# Reading an antibody interface with a bacterial core-binding domain

The target is a bacterial core-binding (CB) domain-containing protein: MKPDDSWVNDWRYGLVPEKEREVSGHLLGVFQDFWRWAQLDQKSKTTRQRYGGALHALGGWAVEQIAEGKASEDVYQLLVEATSGGDGPLIHLDSEEWQRELDMVCRKLYQFLVSQS

The starting binder is an antibody Fv: VH: EVQLQESGPSLVKPSQTLSLTCSVTGDSITDDEWSWIRKFPGNKLEYMGYIEDDGSANYHPSLKSRISITRDTSKNQYYLQLNSVTTEDTATYYCASEEHLVWGAGTTVTVSS VL: DIVLTQSPATLSVTPGDSVSLSCRASQSVHNLLHWYQQKSHESPRLLIKYATTLLSGIPSRFSGSGSGTDFTLSINSVETEDFGMYFCQQDLVWPYTFGGGTKLEIK

The two are predicted to dock like this:
């Protein structure tokens, strides 16, 4: 379950459709670059599913934040701000395990984001 | 709550293989990343490598030809194997959790004839 | 590899003194710089993560500052239990590396 063009369709919040599509394209590009940087094609199916699920959820959250006017429309800046404290945004309020997986992936994503300067 | 304990020999002869076990309680080893770190005489620390939640291992480049980090999920243990040791491998060896940020108590290994 | 240079190597103080320990990185590590304490016959204990974030249960007399290449661990009013080794560690770039340590000892 690696990032692909279908994710853009999944991230439709509906409030500002044209902006949401634009932002989703940028998010997908960042996540695809991260996927290559972390060499996730070389990892187990379980690891790819964990990363894919976490990135997909993070993307949906990011699109929602931008659509509601709650965050920077600069995707790179939004992702850095969301991950710079060592955890991701609180997304999985009813699942400690899924939130823990998200937080682990976000720590790796943050390493990637800051390494790209 | 999460606890790590190293075990293995305290003395290993040069050219032999050093084998250590880290026993983990309070969390599943499939839910975290787990590392081996060693402290040399003189207080120098080296991050030797870590094993990911799926069992994939990552090794320090200087050790890559002779190190192996593996696990047994049924025992909730992970292992260090270091081949062809020399006296320069004499150190205190620690296992550590990457998510919980806790270390085991450490085990001192002397490499000597 | 990113080299972390800690200074001074040894810092001799009297309980009640305030001190600053330095860690300098050979290239930017952003805020991915962490501080550990190790007392004699104990395992290292994480004090500060991400340059400035104090871990739960660590006394408030400890604080961290800096980003990029220059980092400081400060101890306000040193207590007798604070004596020991202090290490900085970066985890931005593999392989992850530690500083050479600062020994905080009683004067």
């Amino acid at each position: 379950m690696k990032p692909d063009d279908s994710w853009v369709n999944d991230w439709r919040y509906g409030l500002v459709p044209e902006k949401e599509r634009e932002v989703s394209g940028h998010l997908l590009g960042v996540f695809q670059d991260f996927w290559r940087w972390a060499q996730l094609d070389q990892k187990s199916k379980t690891t790819r599913q964990r990363y894919g699920g976490a990135l997909h959820a993070l993307g949906g959250w990011a699109v929602e934040q931008i659509a509601e006017g709650k965050a920077s429309e600069d995707v790179y800046q939004l992702l850095v701000e969301a991950t710079s404290g060592g955890d991701g945004p609180l997304i999985h309020l009813d699942s400690e395990e899924w939130q823990r997986e998200l937080d682990m992936v976000c720590r790796k994503l943050y390493q990637f984001l800051v390494s790209q300067s | 709550e999460v606890q790590l304990q190293e075990s293995g020999p305290s003395l290993v002869k040069p050219s032999q293989t050093l084998s250590l076990t880290c026993s983990v309680t309070g969390d599943s080893i499939t839910d975290d990343e787990w590392s081996w770190i060693r402290k040399f005489p003189g207080n120098k620390l080296e991050y030797m490598g870590y094993i990911e939640d799926d069992g994939s291992a990552n090794y320090h480049p200087s050790l890559k030809s002779r190190i192996s980090i593996t696990r047994d999920t049924s025992k909730n243990q992970y292992y260090l194997q270091l081949n062809s040791v020399t006296t320069e491998d004499t150190a205190t060896y620690y296992c550590a959790s990457e998510e919980h940020l806790v270390w085991g108590a450490g085990t001192t290994v002397t490499v000597s004839s | 590899d990113i080299v972390l240079t800690q200074s001074p190597a040894t810092l001799s103080v009297t309980p009640g003194d305030s001190v600053s320990l330095s860690c300098r990185a050979s290239q930017s590590v952003h805020n991915l710089l962490h501080w550990y304490q190790q007392k004699s016959h104990e395992s290292p204990r994480l004090l500060i993560k991400y340059a400035t974030t104090l871990l739960s249960g660590i006394p408030s007399r400890f604080s961290g500052s800096g980003s990029g290449t220059d980092f400081t661990l400060s101890i306000n009013s040193v207590e007798t239990e604070d004596f020991g080794m202090y290490f900085c560690q970066q985890d931005l770039v593999w392989p992850y590396t530690f500083g050479g340590g600062t020994k905080l000892e009683i004067k």

The site is largely helical and rich in basic residues, including target Arg50, Arg100, Arg107 and Lys108, along with Lys43 in a loop. The heavy chain meets this region with several acidic side chains. The light chain covers target Tyr110, Gln111, Val114 and the Ser84–Gly86 loop.

All structures and effects on binding here come from a model's predictions, with nothing measured. Residues are numbered sequentially along each chain, without a standard antibody scheme. Each mutant is built on and compared with the template, the best design so far.

## 1. Heavy-chain D32R + light-chain L32M + Y50S

This mutant is predicted to bind worse. Heavy-chain Arg32 gains a salt bridge to target Glu97 but sits near the like charge of Arg100. Light-chain Met32 still touches target Tyr110, whereas Ser50 keeps only Gly85 of the tyrosine's three partners, losing Gly86 and Tyr110. Two hydrogen bonds to target Gln111 also disappear, so several causes are plausible.

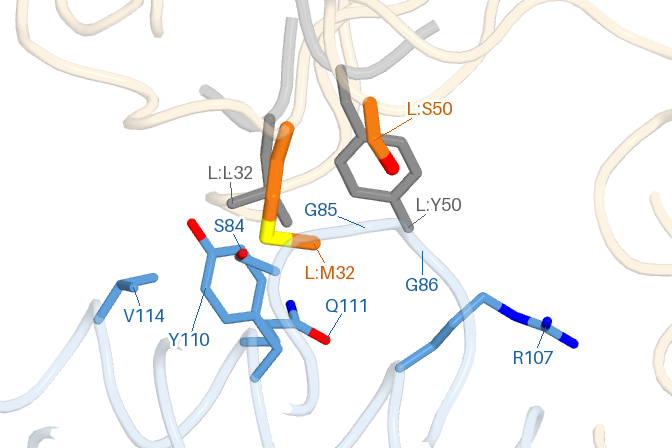
Light-chain Y50S + L32M near target Gly85, Gly86, Tyr110 and Gln111, with old side chains gray, new ones orange and target residues blue. Throughout, dashed lines are the polar contacts of just the one model drawn; some don't hold up in repeat predictions, and the text doesn't count them.

## 2. Light-chain L32F + Y50T

The pair is expected to reduce affinity sharply. In the template, both positions lie against target Tyr110. The mutant cannot be placed reliably on the target, so there are no new contacts to explain the drop.

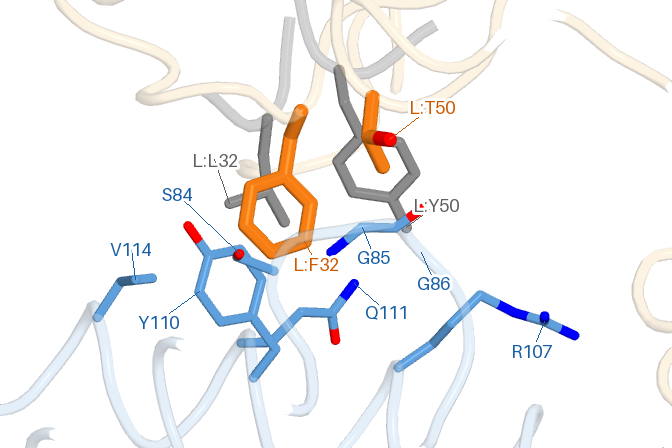
Light-chain Y50T + L32F with target Gly85, Gly86 and Tyr110.

## 3. Heavy-chain S56D + N58Y

These swaps come out ahead in the prediction and enter the template. In CDR-H2, Ser56 only grazed target Lys43, and Asn58 had no lasting contact. Now Asp56 forms a salt bridge with that lysine and Tyr58 hydrogen-bonds to it. Additional partners for its charged amine probably help, though the credit cannot be divided.

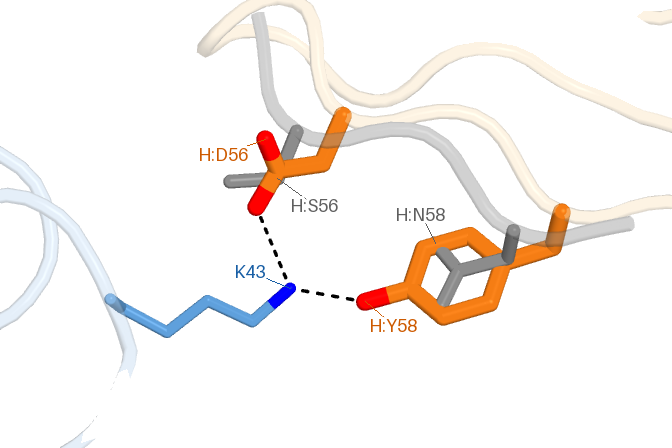
Heavy-chain S56D + N58Y beside target Lys43.

## 4. Heavy-chain D32E + light-chain D91T

Predicted binding is essentially unchanged, and the template stays. Heavy-chain Glu32 loses the aspartate's faint contact with target Arg100, while light-chain Thr91 loses a backbone hydrogen bond to Gln111. Salt bridges to target Arg100 vanish elsewhere as others form to Arg50 and Asp87, perhaps balancing out.

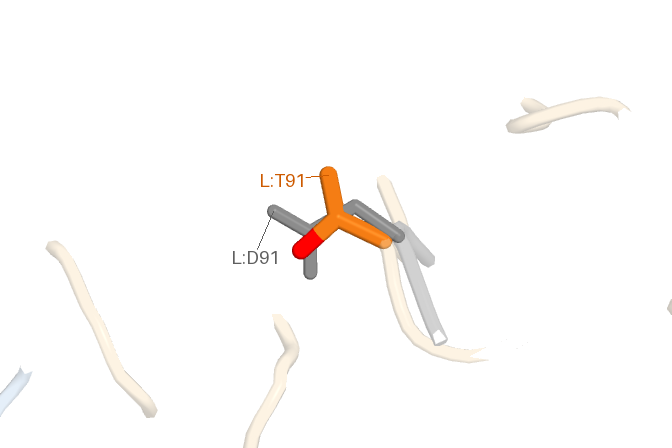
Light-chain D91T, with no target residue close enough to be drawn.

## 5. Heavy-chain D31L + E99Y

This mutant is predicted to bind better and becomes the template. Leu31 keeps the backbone hydrogen bond to target Arg100 while removing a charge that, in the starting design, lay near target Glu97. In CDR-H3, Tyr99 trades salt bridges with target Arg100 and Arg107 for packing against both and Met104. Aromatic rings suit the flat charged groups and long stems of arginines, which may explain the gain. Heavy-chain Asp32 also picks up a salt bridge to Arg100.

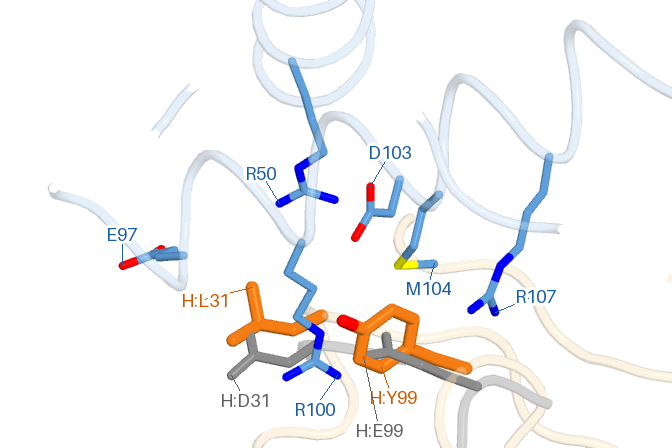
Heavy-chain E99Y + D31L among target Glu97, Arg100, Met104 and Arg107.

## 6. Light-chain N31T + Y50R

The swaps are predicted to destabilize the complex severely. Thr31 still hydrogen-bonds to target Tyr110 but loses the asparagine's packing there and its bond to the Ser84 backbone. Arg50 reaches the target backbone at Thr83 and Ser84 but leaves Gly85. The new bonds apparently cannot replace the original fit, though these modest shifts hardly explain so large a drop.

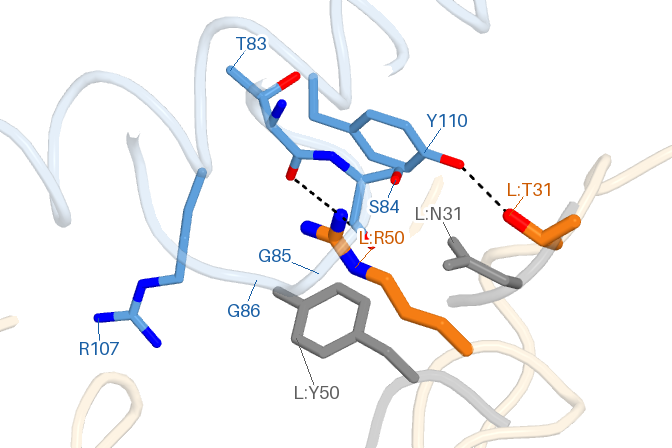
Light-chain Y50R + N31T with target Thr83, Ser84, Gly85, Gly86 and Tyr110.

## 7. Heavy-chain D53F + L101M + light-chain V93E

This combination is expected to enhance affinity, and all three swaps carry forward. Heavy-chain Phe53 replaces a salt bridge to target Arg50 with packing against Arg50 and Met104. The other two positions make no stable target contact before or after. The ring is therefore the likeliest contributor, although it is never tested alone.

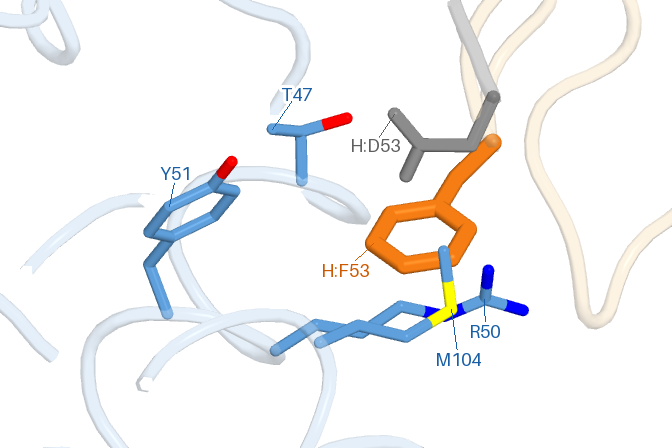
Heavy-chain D53F beside target Arg50 and Met104.

## 8. Heavy-chain T30L + D54H

The prediction is about level, so neither swap is kept. Leu30 loses the backbone hydrogen bond to target Arg50. His54 gives up hydrogen bonds to target Ser44 and Thr47 and instead rests against Thr46, Thr47 and Arg50. The added packing may offset the lost polar contacts.

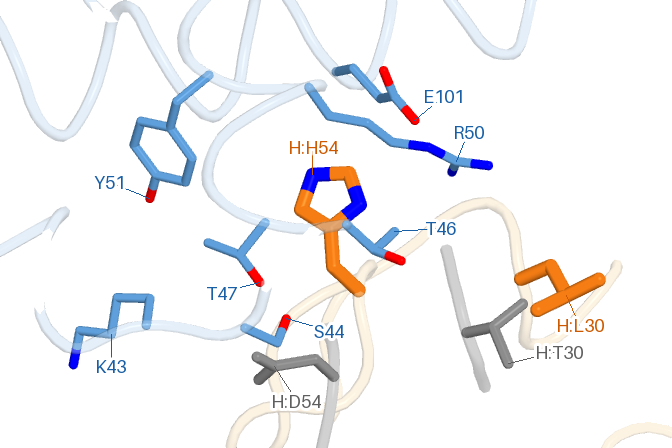
Heavy-chain D54H + T30L near target Ser44, Thr46, Thr47 and Arg50.

## 9. Heavy-chain Y99F + light-chain L32K

Together these are expected to hurt binding. Heavy-chain Phe99 preserves the tyrosine's contacts with target Arg100, Met104 and Arg107. Light-chain Lys32 still touches target Tyr110, but light-chain Asp91 and Tyr96 lose their hydrogen bonds to Gln111. Suspicion falls more on the lysine, which puts a charge into a nonpolar contact.

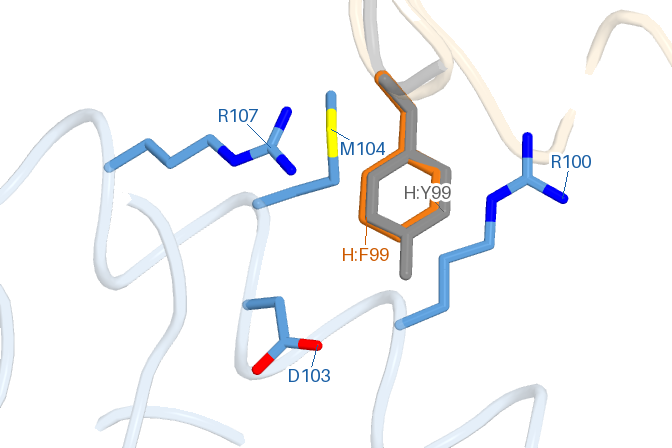
Heavy-chain Y99F with target Arg100, Met104 and Arg107.

## 10. Heavy-chain Y50N + light-chain Y50W + Y96I

This mutant comes out behind in the prediction. Heavy-chain position 50 gives up only a marginal contact with target Lys108. Light-chain Trp50 still covers target Gly85 and Gly86 but exchanges Tyr110 for Arg107, and Ile96 cannot hydrogen-bond to Gln111. Either light-chain loss could contribute.

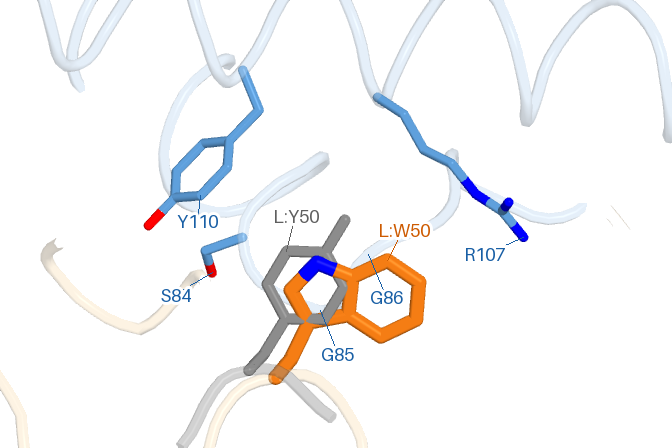
Light-chain Y50W near target Gly85, Gly86, Arg107 and Tyr110.

## 11. Heavy-chain D32N + light-chain H30K

The pair is predicted to bind worse. Neutral heavy-chain Asn32 cannot keep the salt bridge to target Arg100. Light-chain Lys30 still lies against target Val114 but loses the histidine's hydrogen bond to its backbone. Both swaps also make the binder more positive, which may suit this basic site poorly.

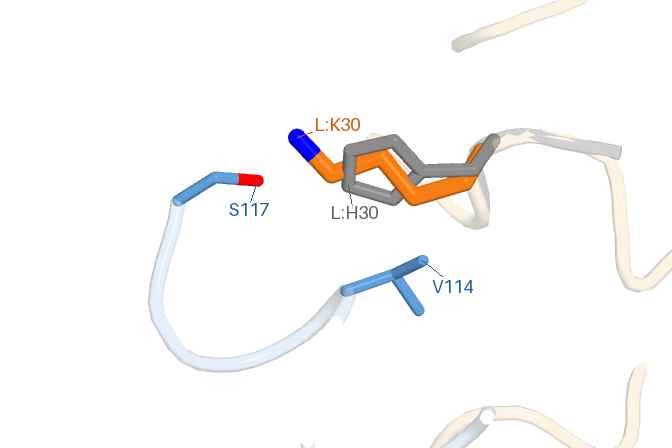
Light-chain H30K beside target Val114 and Ser117.

## 12. Heavy-chain E33R + light-chain N31R

These swaps are expected to reduce affinity. Heavy-chain Arg33 hydrogen-bonds to target Tyr51 and the Met104 backbone, but replaces the salt bridge to Lys108 with contact between like charges. Light-chain Arg31 keeps the bond to target Ser84 and loses Tyr110. Heavy-chain Tyr99 also disengages from target Arg107, so the disruption seems to spread.

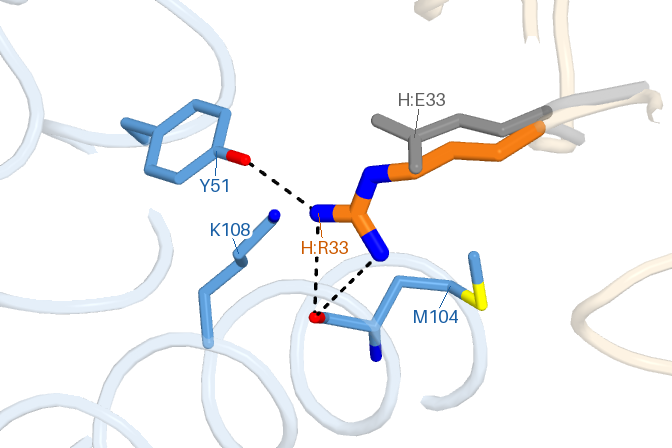
Heavy-chain E33R with target Tyr51, Met104 and Lys108.

## 13. Heavy-chain L31G + Y58R

Predicted affinity holds about steady, and the template is retained. Gly31 loses packing against target Glu97 but keeps the hydrogen bond to Arg100, which needs only backbone. Arg58 drops the bond to target Lys43. Neither original side chain appears essential in this setting.

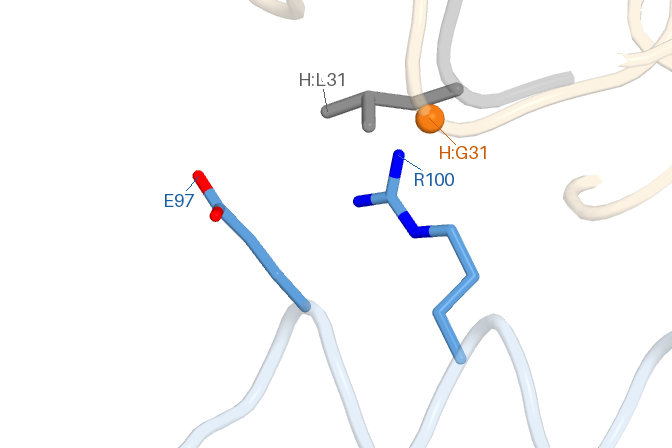
Heavy-chain L31G near target Glu97 and Arg100.

## 14. Heavy-chain L31M + light-chain Y50F + L92N

This mutant is predicted to destabilize the complex. Heavy-chain Met31 keeps the leucine's contacts and adds target Glu101, while light-chain position 92 remains marginal. Light-chain Phe50 covers both target glycines but no longer meets Tyr110, and light-chain Tyr96 loses its bond to Gln111. Even the hydroxyl of light-chain Tyr50 may matter, though the accompanying swaps leave this uncertain.

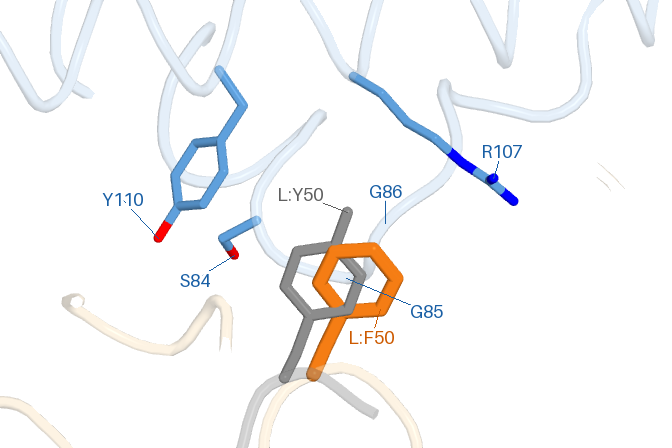
Light-chain Y50F with target Gly85, Gly86 and Tyr110.

## 15. Heavy-chain L31T + light-chain Y96Q

The swaps are roughly neutral in the prediction and are not kept. Heavy-chain Thr31 leaves target Glu97 but adds a second hydrogen bond to Arg100. Light-chain Gln96 only brushes target Gln111, and heavy-chain Asp32 loses its salt bridge. Losing the Tyr96 hydrogen bond thus seems tolerable, or is compensated here.

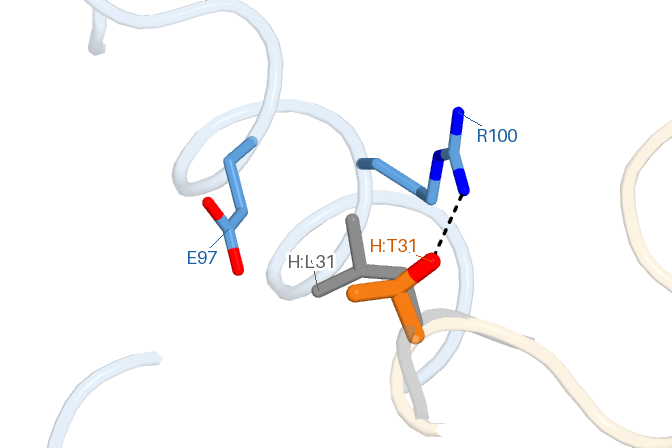
Heavy-chain L31T near target Glu97 and Arg100.

## 16. Heavy-chain F53V + light-chain Y50W

This pair comes out behind in the prediction. Heavy-chain Val53 touches target Arg50 but no longer reaches Met104. Light-chain Trp50 again exchanges target Tyr110 for Arg107. Either loss of packing could account for the result.

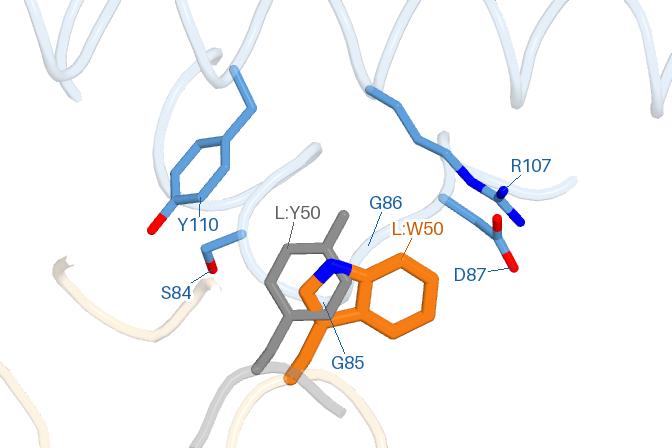
Light-chain Y50W with target Gly85, Gly86, Arg107 and Tyr110.

## The best design

Mutant 7 is the overall best. It has a confidently modelled interface and is predicted to bind far better than the start. It carries heavy-chain D31L + D53F + S56D + N58Y + E99Y + L101M and light-chain V93E.

Its sequence is: VH: EVQLQESGPSLVKPSQTLSLTCSVTGDSITLDEWSWIRKFPGNKLEYMGYIEFDGDAYYHPSLKSRISITRDTSKNQYYLQLNSVTTEDTATYYCASEYHMVWGAGTTVTVSS VL: DIVLTQSPATLSVTPGDSVSLSCRASQSVHNLLHWYQQKSHESPRLLIKYATTLLSGIPSRFSGSGSGTDFTLSINSVETEDFGMYFCQQDLEWPYTFGGGTKLEIK

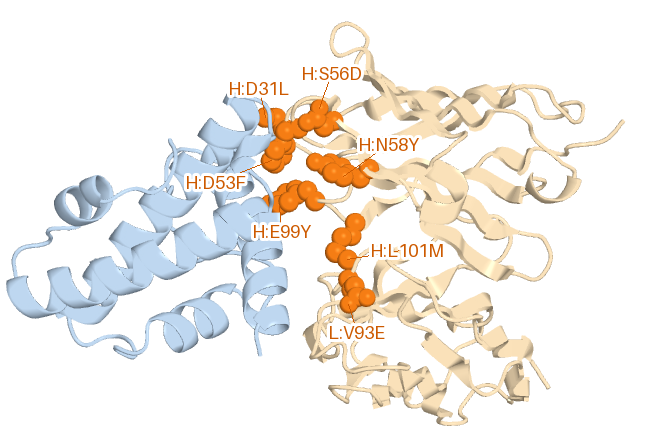
The whole final complex, with the target pale blue, the binder pale orange and side chains that differ from the start as orange spheres.

## What this target wants

The predictions favor aromatic rings at heavy-chain 53 and 99, packed against target Met104 and the surrounding arginines, even at the cost of salt bridges. Acidic partners remain around them: heavy-chain Asp27 and Asp32 for target Arg100, Glu33 for Lys108, and Glu52 for Lys43. Heavy-chain Asp56 and Tyr58 help as a pair in the prediction, although the Asp56 salt bridge does not persist in the final model. Heavy-chain 31 bonds through its backbone and tolerates several uncharged residues.

On the light chain, the predictions favor keeping Asn31, Leu32 and Tyr50 around target Tyr110 and the glycine loop. Every mutant altering one of them falls behind, though always with other swaps present. Light-chain His30, Asp91 and Tyr96 add hydrogen bonds to target Val114 and Gln111, with the latter two appearing more replaceable.

The main things to avoid, by these predictions, are disturbing the packing around target Tyr110 and introducing positive charges at heavy-chain 32 and 33 or light-chain 30–32 and 50.